Binding an aspartate kinase with a minibinder

The target is aspartate kinase from Eubacteriales, an enzyme that phosphorylates aspartate for amino acid biosynthesis.

Target sequence: MNGVSKLSVSDDIALVTFNKIGADLKFISAVFTDFANEGINIDMISQTAPTGDFVSVSFTVASEDLIKVLALTNKYKKQYPDIKPLVSSNNSKVQLFGEEMRNMEGVAAKAISTVASADAHVLMITTSEVDISLLVTDYNLEQTVELLETEFGVKAER

Starting binder sequence: NNEGEVLYYIFFDGKDLREIEKVKDSDGEAEEVLDRLKADPTVTAVFMAYYEGGENLTDLVFDRN

Modelled complex:
């Protein structure tokens, strides 16, 4: 027993990053509104601390929505020529879940150590009291999943 | 997107329409295709998808305005 009761793997995930956007939320709220209007589901969202007046925002979408994302990205680049969009595709979300995790320390450290030993390419990590989610490339994905299964005594659900 | 190939996502004349063109990244073929697309006045944007450093990346490589 180690605080993890479920390991989930979701494939075909794209990571979209907008660099050098304004630190207020006006731009990103308009972007997410446009995505909602196009039926694009957004998951895993991260924002950097401001550097001057600018932040970077990263978020995930399903790879099936990639063409719509590129069309919207082209629109935003024309409006805000200083933004620097970056897209990474064919990634997987690896999610560790456990209710007992909220009462334990070091579960994230153990998960990250395991992922590092698999030589995984990690693009994003998010956590909550009961959840640790990692966005990884397809490089060594199956070895990463196998080591997590062994370390936490669970089988991956797809 | 395969290693050794590039995909061009091609946007035309302000439309959301896109065409995908797969090109071998050898002997300058990818650059020749991109030069042709840049010369076509109906092409308004091109994104290039490629594999590098263990990642599948997509960049905007041409924007007519």
């Amino acid at each position: 027993m180690n605080g993890v009761s479920k390991l989930s793997v979701s494939d075909d995930i794209a990571l979209v990053t907008f660099n050098k956007i304004g630190a207020d939320l006006k731009f990103i709220s308009a972007v997410f509104t446009d995505f909602a209007n196009e039926g694009i589901n957004i998951d895993m969202i991260s924002q950097t601390a401001p550097t001057g007046d600018f932040v970077s925002v990263s978020f995930t979408v399903a790879s099936e929505d990639l063409i719509k994302v590129l069309a919207l990205t082209n629109k935003y680049k024309k409006q805000y020529p200083d933004i620097k969009p970056l897209v990474s595709s064919n990634n997987s979300k690896v999610q560790l879940f456990g209710e007992e995790m909220r009462n334990m320390e070091g579960v994230a450290a153990k998960a990250i150590s395991t992922v590092a030993s698999a030589d995984a390419h990690v693009l994003m990590i998010t956590t909550s009291e009961v959840d640790i989610s990692l966005l990884v490339t397809d490089y060594n994905l199956e070895q990463t999943v196998e080591l997590l299964e062994t370390e936490f005594g669970v089988k991956a659900e797809r | 997107n395969n290693e050794g190939e590039v995909l061009y996502y091609i946007f035309f004349d302000g439309k959301d329409l896109r065409e995908i063109e797969k090109v071998k990244d050898s002997d300058g073929e990818a650059e020749e295709v991109l030069d042709r697309l840049k010369a076509d006045p109906t092409v308004t944007a091109v994104f290039m998808a490629y594999y590098e450093g263990g990642e599948n990346l997509t960049d905007l490589v041409f924007d007519r305005n």

The site includes a target helix with exposed hydrophobic residues (I67, L70, A71), a strand running from P85 to S88, and neighbouring loops. The starting binder lays Y9, F11 and F47 against the helix, while N56 and T58 in its fourth strand form backbone hydrogen bonds with target S89 and V87. The binder has 65 residues, and every residue numbered 66 or higher below belongs to the target, all others to the binder.

All structures here are predicted, and each binding outcome is computed from them rather than measured.

1. Problem: What do F11L, L57A and D63P do to the starting design? Solution: They are predicted to impair binding severely, so the start is kept. Originally F11 covers target L70 and A71, L57 rests on S88, and D63 skims the helix. The variant cannot be placed reliably. Smaller hydrophobic side chains may fill the interface poorly, and proline may distort the fourth strand.

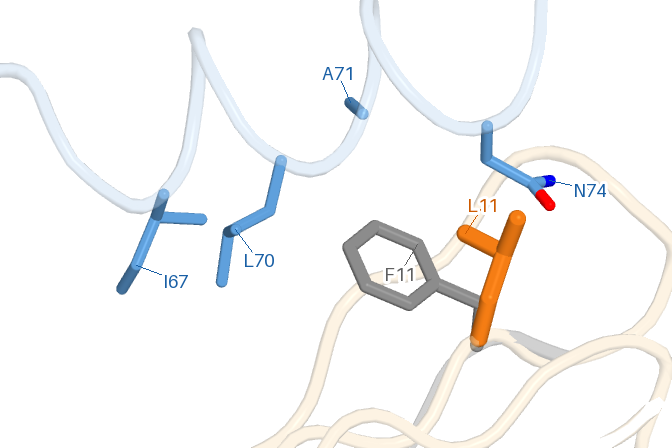
F11L overlaid on the earlier pose near target I67, L70, A71 and N74, with the old side chain gray, the new one orange and target residues blue. The close-ups each come from a single predicted structure, whose polar contacts are dashed; the discussion ignores those that don't recur across predictions.

2. Problem: How does the start respond to R18K and D59R? Solution: The pair is predicted to improve binding, giving a new best design so far. Loop position 18 makes no lasting contact either way. D59 grazes target L86, whereas R59 grazes both P85 and L86, and binder E55 now meets H121. These modest shifts do not clearly explain the gain.

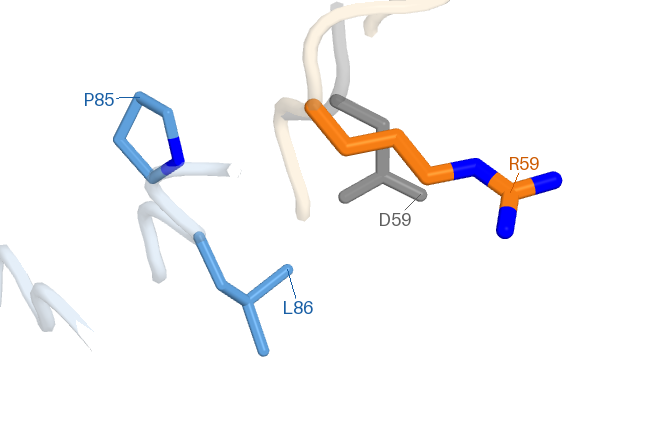
D59R beside target P85 and L86.

3. Problem: What follows from adding K18P, I20Y and T44S? Solution: Affinity is expected to rise, and all three are carried forward. Unlike lysine, P18 settles against target I67, as does binder Y9 in this model. Position 20 gives up its faint touch on I67, and position 44 stays out of contact. Proline's nonpolar ring may suit I67 while stiffening the loop, though its contribution is not isolated.

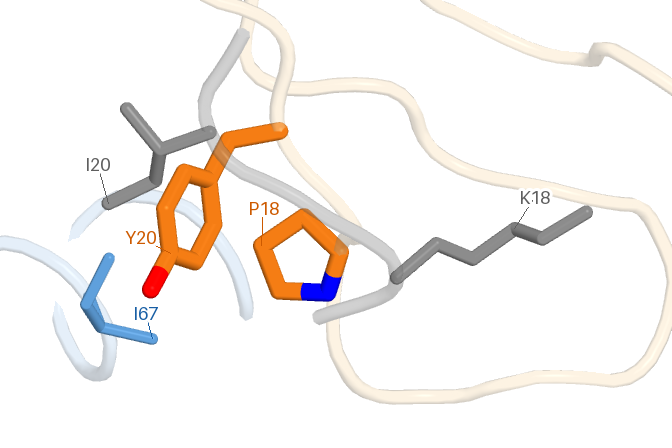
K18P and I20Y with target I67.

4. Problem: How do F11I, F47Y and E55K affect the best design so far? Solution: They are predicted to destabilize the complex greatly and are dropped. I11 loses phenylalanine's hold on target L70, A71 and N74, and binder Y9 also leaves the helix. K55 lacks glutamate's hydrogen bond to S88. Y47 keeps L70 and gains a hydrogen bond to N74, which apparently cannot make up for these losses.

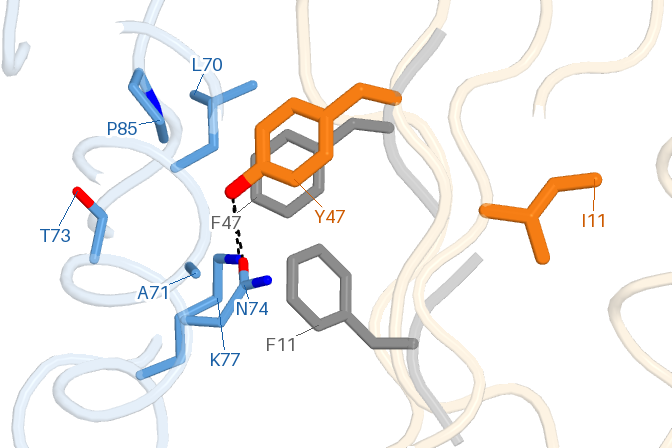
F47Y and F11I among target L70, A71, T73, N74, K77 and P85.

5. Problem: What happens with Y20I and G54D? Solution: This variant is expected to enhance affinity and becomes the best design so far. The restored I20 only brushes target I67. In a binder loop, G54 hardly reaches T137, but D54 hydrogen-bonds to H121 and T137 and lies against Y139. A carboxylate accepting bonds from these polar side chains is the likelier source of the gain.

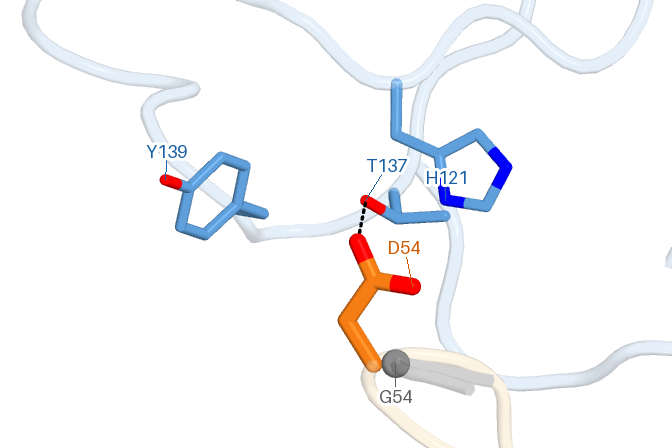
G54D with target H121, T137 and Y139.

6. Problem: What is the effect of F11A with F47I? Solution: Predicted binding falls sharply, and neither is kept. The two phenylalanines share target L70, with F11 also covering A71 and N74, and F47 reaching T73. Without them no dependable binding arrangement emerges, suggesting that the helix needs broader nonpolar surfaces than alanine and isoleucine together supply.

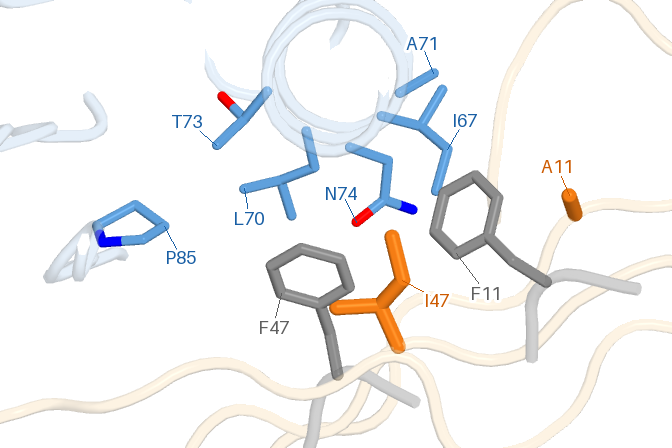
F47I and F11A near target I67, L70, A71, T73, N74 and P85.

7. Problem: How does a fourth strand carrying N56I, T58F and D63W fare? Solution: It is predicted to impair binding and is set aside. The backbone bonds to target S89 and V87 survive, and F58 adds packing against L66 and V87. W63 still lies on K77 but cannot form aspartate's salt bridge. The extra hydrophobic surface may not repay that loss and the loosening of other contacts.

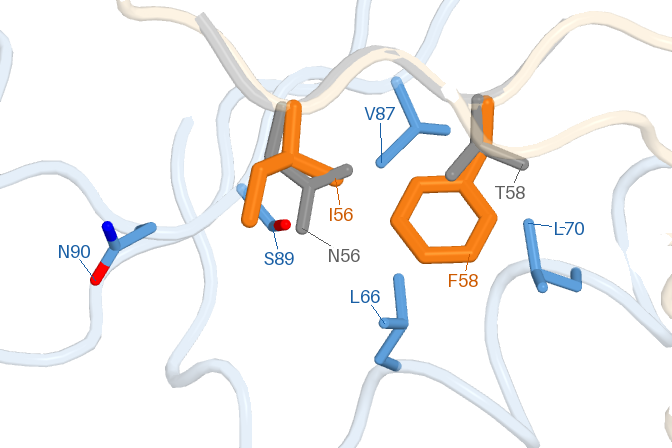
T58F and N56I with target L66, L70, V87, S89 and N90.

8. Problem: What comes of G14R and I20R? Solution: The arginines are expected to reduce affinity, so neither stays. Loop position 14 remains free of stable contact, and R20 grazes target I67 much as isoleucine does. Elsewhere, binder Y9 shifts from L66 to I67, and E55 leaves H121. The replaced residues' own contacts do not explain the result.

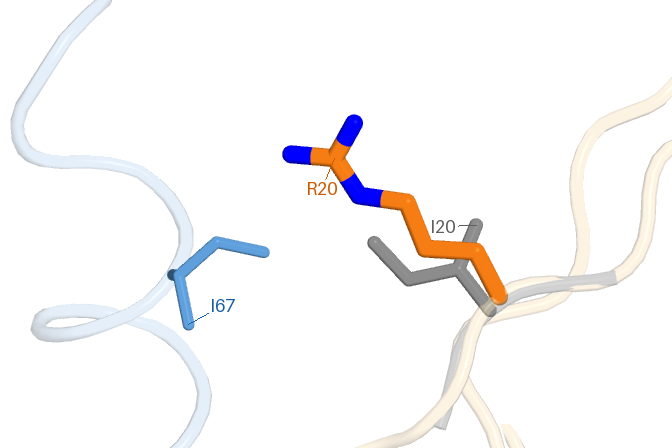
I20R beside target I67.

9. Problem: Where do Y9E, D16E and D54N lead? Solution: The complex is predicted to be far less stable, and the variant is discarded. Beforehand, Y9 covers target L66 and L70, D16 skims A71, and D54 bonds to H121 and T137. Afterwards the binder's position is uncertain. A charge facing two leucines is plausibly costly, and neutral asparagine may weaken the loop's bonds.

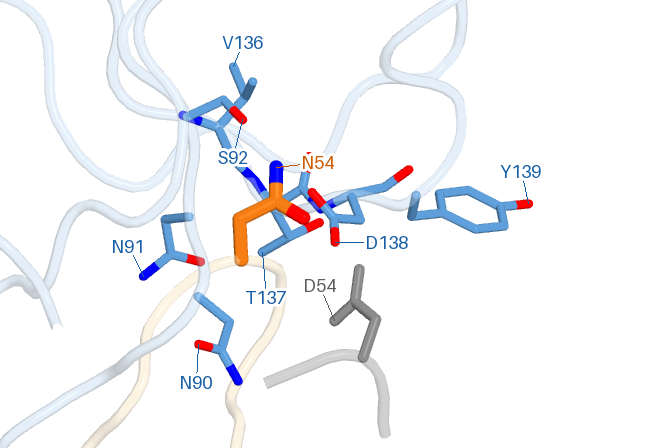
D54N superimposed on the earlier pose, near target N90, T137, D138 and Y139.

10. Problem: What if the first strand takes Y9E and F11V? Solution: A large loss of affinity is expected, leaving the best design so far unchanged. The original rings span target L66, L70, A71 and N74, while the variant has no trustworthy placement. Charged glutamate and short valine probably match this largely nonpolar patch poorly.

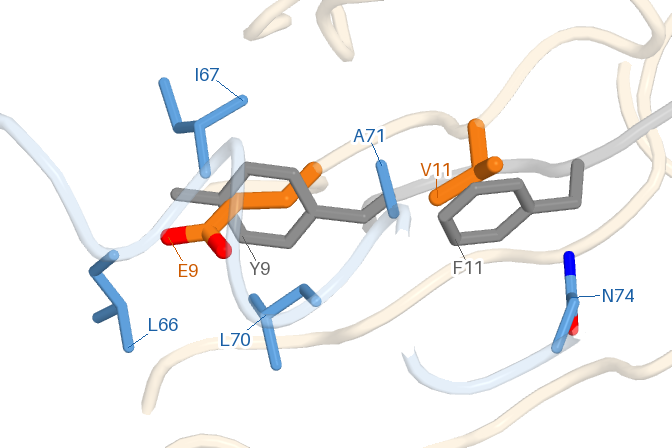
F11V and Y9E with target L66, I67, L70, A71 and N74.

11. Problem: How do E55K, T58V and D63E perform? Solution: They are predicted to impair binding heavily and are not retained. V58 preserves the backbone bond to target V87 and the contact with L70. However, K55 loses the S88 hydrogen bond and H121 contact, and E63 loses the salt bridge to K77. Keeping a negative charge at position 63 seems insufficient to secure that pairing.

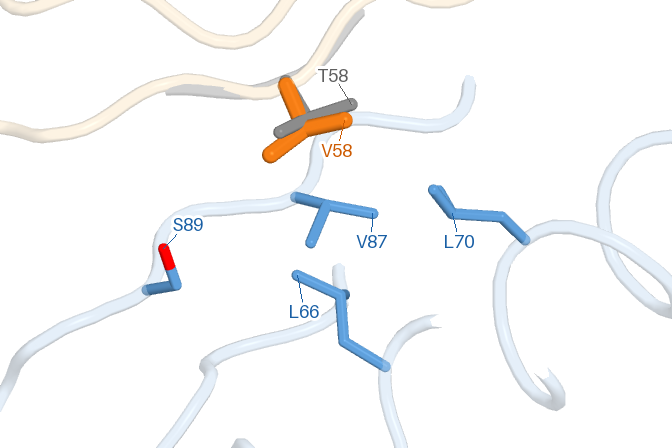
T58V among target L66, L70, V87 and S89.

12. Problem: What results from D54G with L57T? Solution: This pair is predicted to destabilize the complex and is left behind. Glycine forfeits the hydrogen bonds to target H121 and T137. L57 rests on L86 and S88, whereas the smaller threonine only skims L86 and V87. The result fits a useful role for D54, although either replacement could contribute.

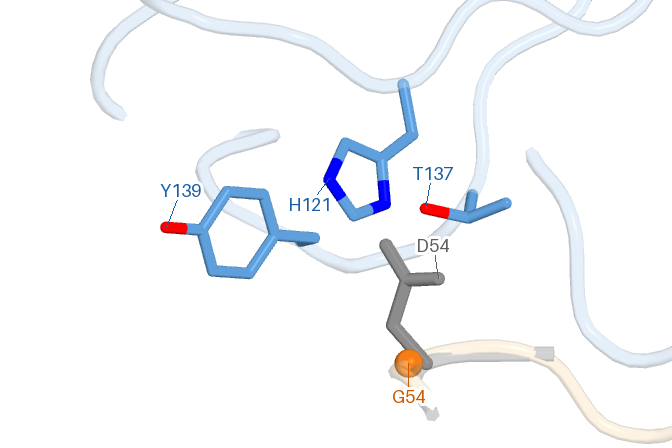
D54G with target H121, T137 and Y139.

13. Problem: What do F47L and E55N change? Solution: Modelled binding becomes much weaker, so both are rejected. F47 lies against target L70 and T73, but leucine scarcely reaches L70. N55 retains the hydrogen bond to S88 yet loses contact with H121 and L123. Both replacements shorten a side chain, suggesting that reach matters alongside chemical type.

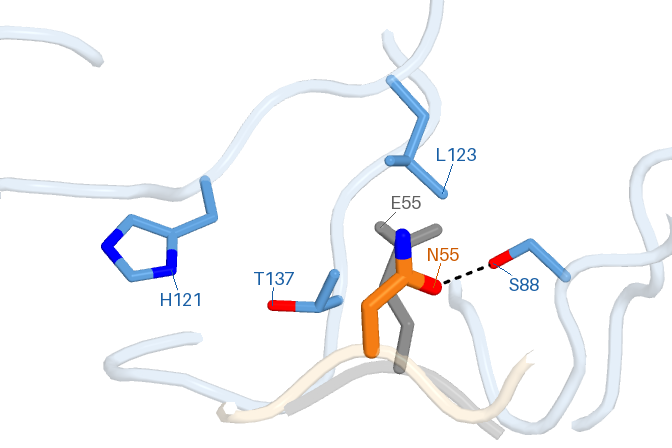
E55N near target S88, H121, L123 and T137.

14. Problem: How does F11Y combine with E55K? Solution: Together they are expected to reduce affinity greatly and are not adopted. Y11 still covers target L70 and A71 and hydrogen-bonds to the backbone of I67, but loses N74. K55 keeps L123 while losing S88 and H121, and binder D63 loses its salt bridge. With the ring preserved, suspicion falls on the charge reversal, though tyrosine is not cleared.

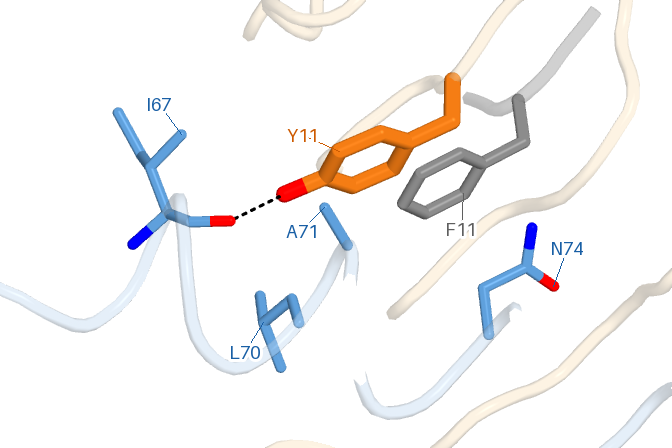
F11Y with target I67, L70, A71 and N74.

15. Problem: What about F47V with E55K? Solution: This variant is predicted to destabilize the complex severely and goes no further. The binder sits differently, with V47 on target I67 instead of L70 and T73. K55 keeps none of glutamate's contacts with S88, H121 and L123. Weakening two separate parts of the interface may allow the shift.

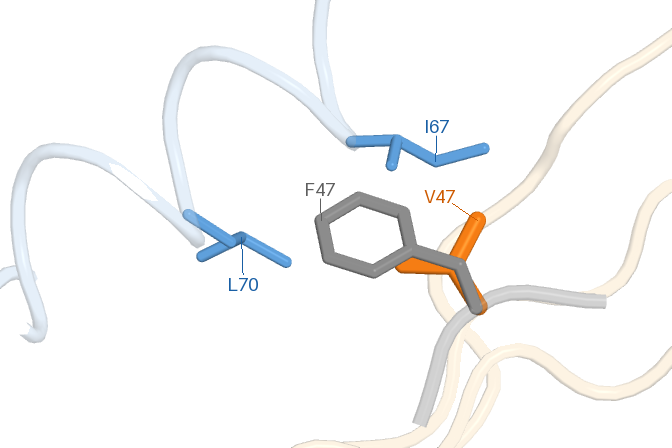
F47V near target I67 and L70, with the old binder overlaid on the new pose.

16. Problem: How do Y9T and P18V turn out? Solution: They are predicted to impair binding strongly, and neither carries over. V18 contacts target I67 as proline does, but T9 keeps only L70, losing L66. Binder E55 also parts from H121. Reduced coverage of the helix is a plausible cause, perhaps compounded by a more flexible loop.

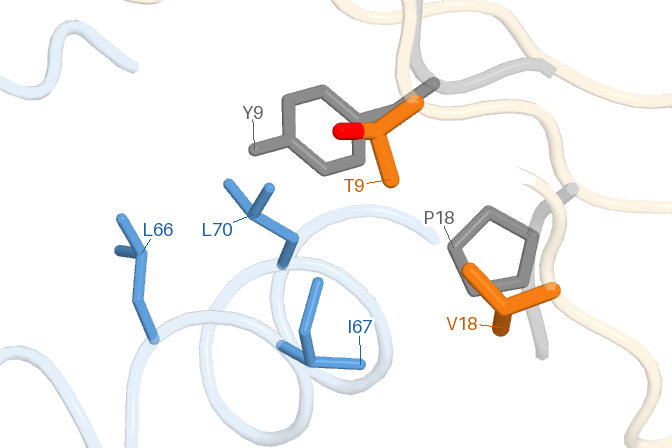
Y9T and P18V beside target L66, I67 and L70.

17. Problem: What is the outcome of F11D, E55D and D63T? Solution: Expected affinity drops steeply, and the replacements are discarded. No reliable complex is modelled, so the new contacts are unknown. D11 would bring charge to target L70 and A71, D55 may fall short of glutamate's partners S88, H121 and L123, and T63 cannot form the salt bridge to K77.

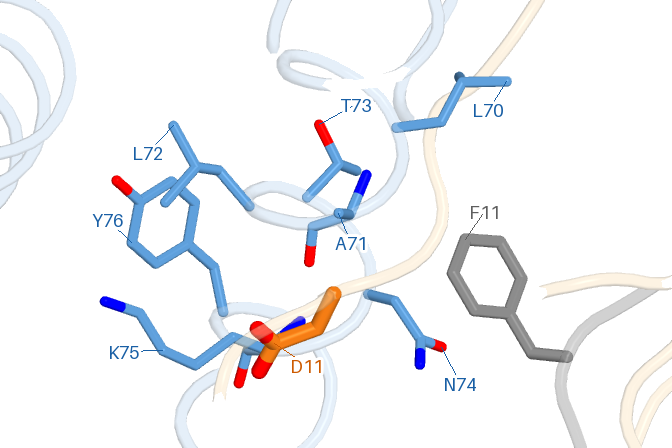
F11D placed on the earlier pose, near target L70, A71, T73 and N74.

The best design overall is variant 5, which is predicted to bind far better than the start. It differs from the start by R18P, T44S, G54D and D59R.

Final sequence: NNEGEVLYYIFFDGKDLPEIEKVKDSDGEAEEVLDRLKADPTVSAVFMAYYEGDENLTRLVFDRN

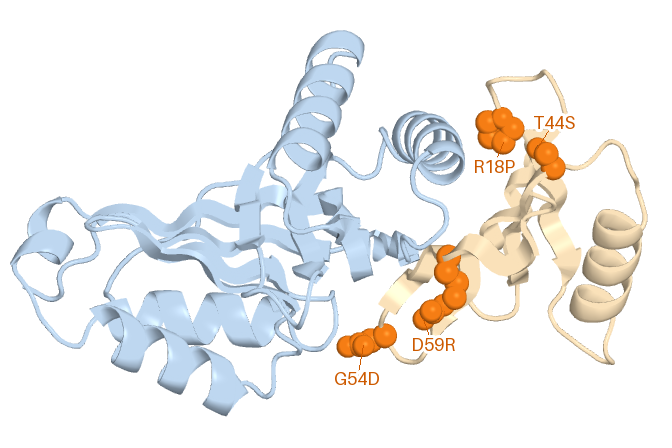
The final complex, with the target pale blue, the binder pale orange and side chains that differ from the start shown as orange spheres.

Every variant combines replacements, so the preferences of individual positions are inferred. Against the target helix around L70, the predictions favor aromatic rings at binder Y9, F11 and F47, with a compact nonpolar P18 beside I67. Along the target strand, they favor backbone pairing from N56 and T58, supported by L57 and R59 against L86.

At the polar edges, the predictions favor acids of suitable length: D54 for target H121 and T137, E55 for S88 and H121, and D63 for K77. They disfavor combinations that put smaller or charged side chains in place of the rings, shorten E55 or reverse its charge, or exchange the fourth strand's polar residues for bulky hydrophobic ones.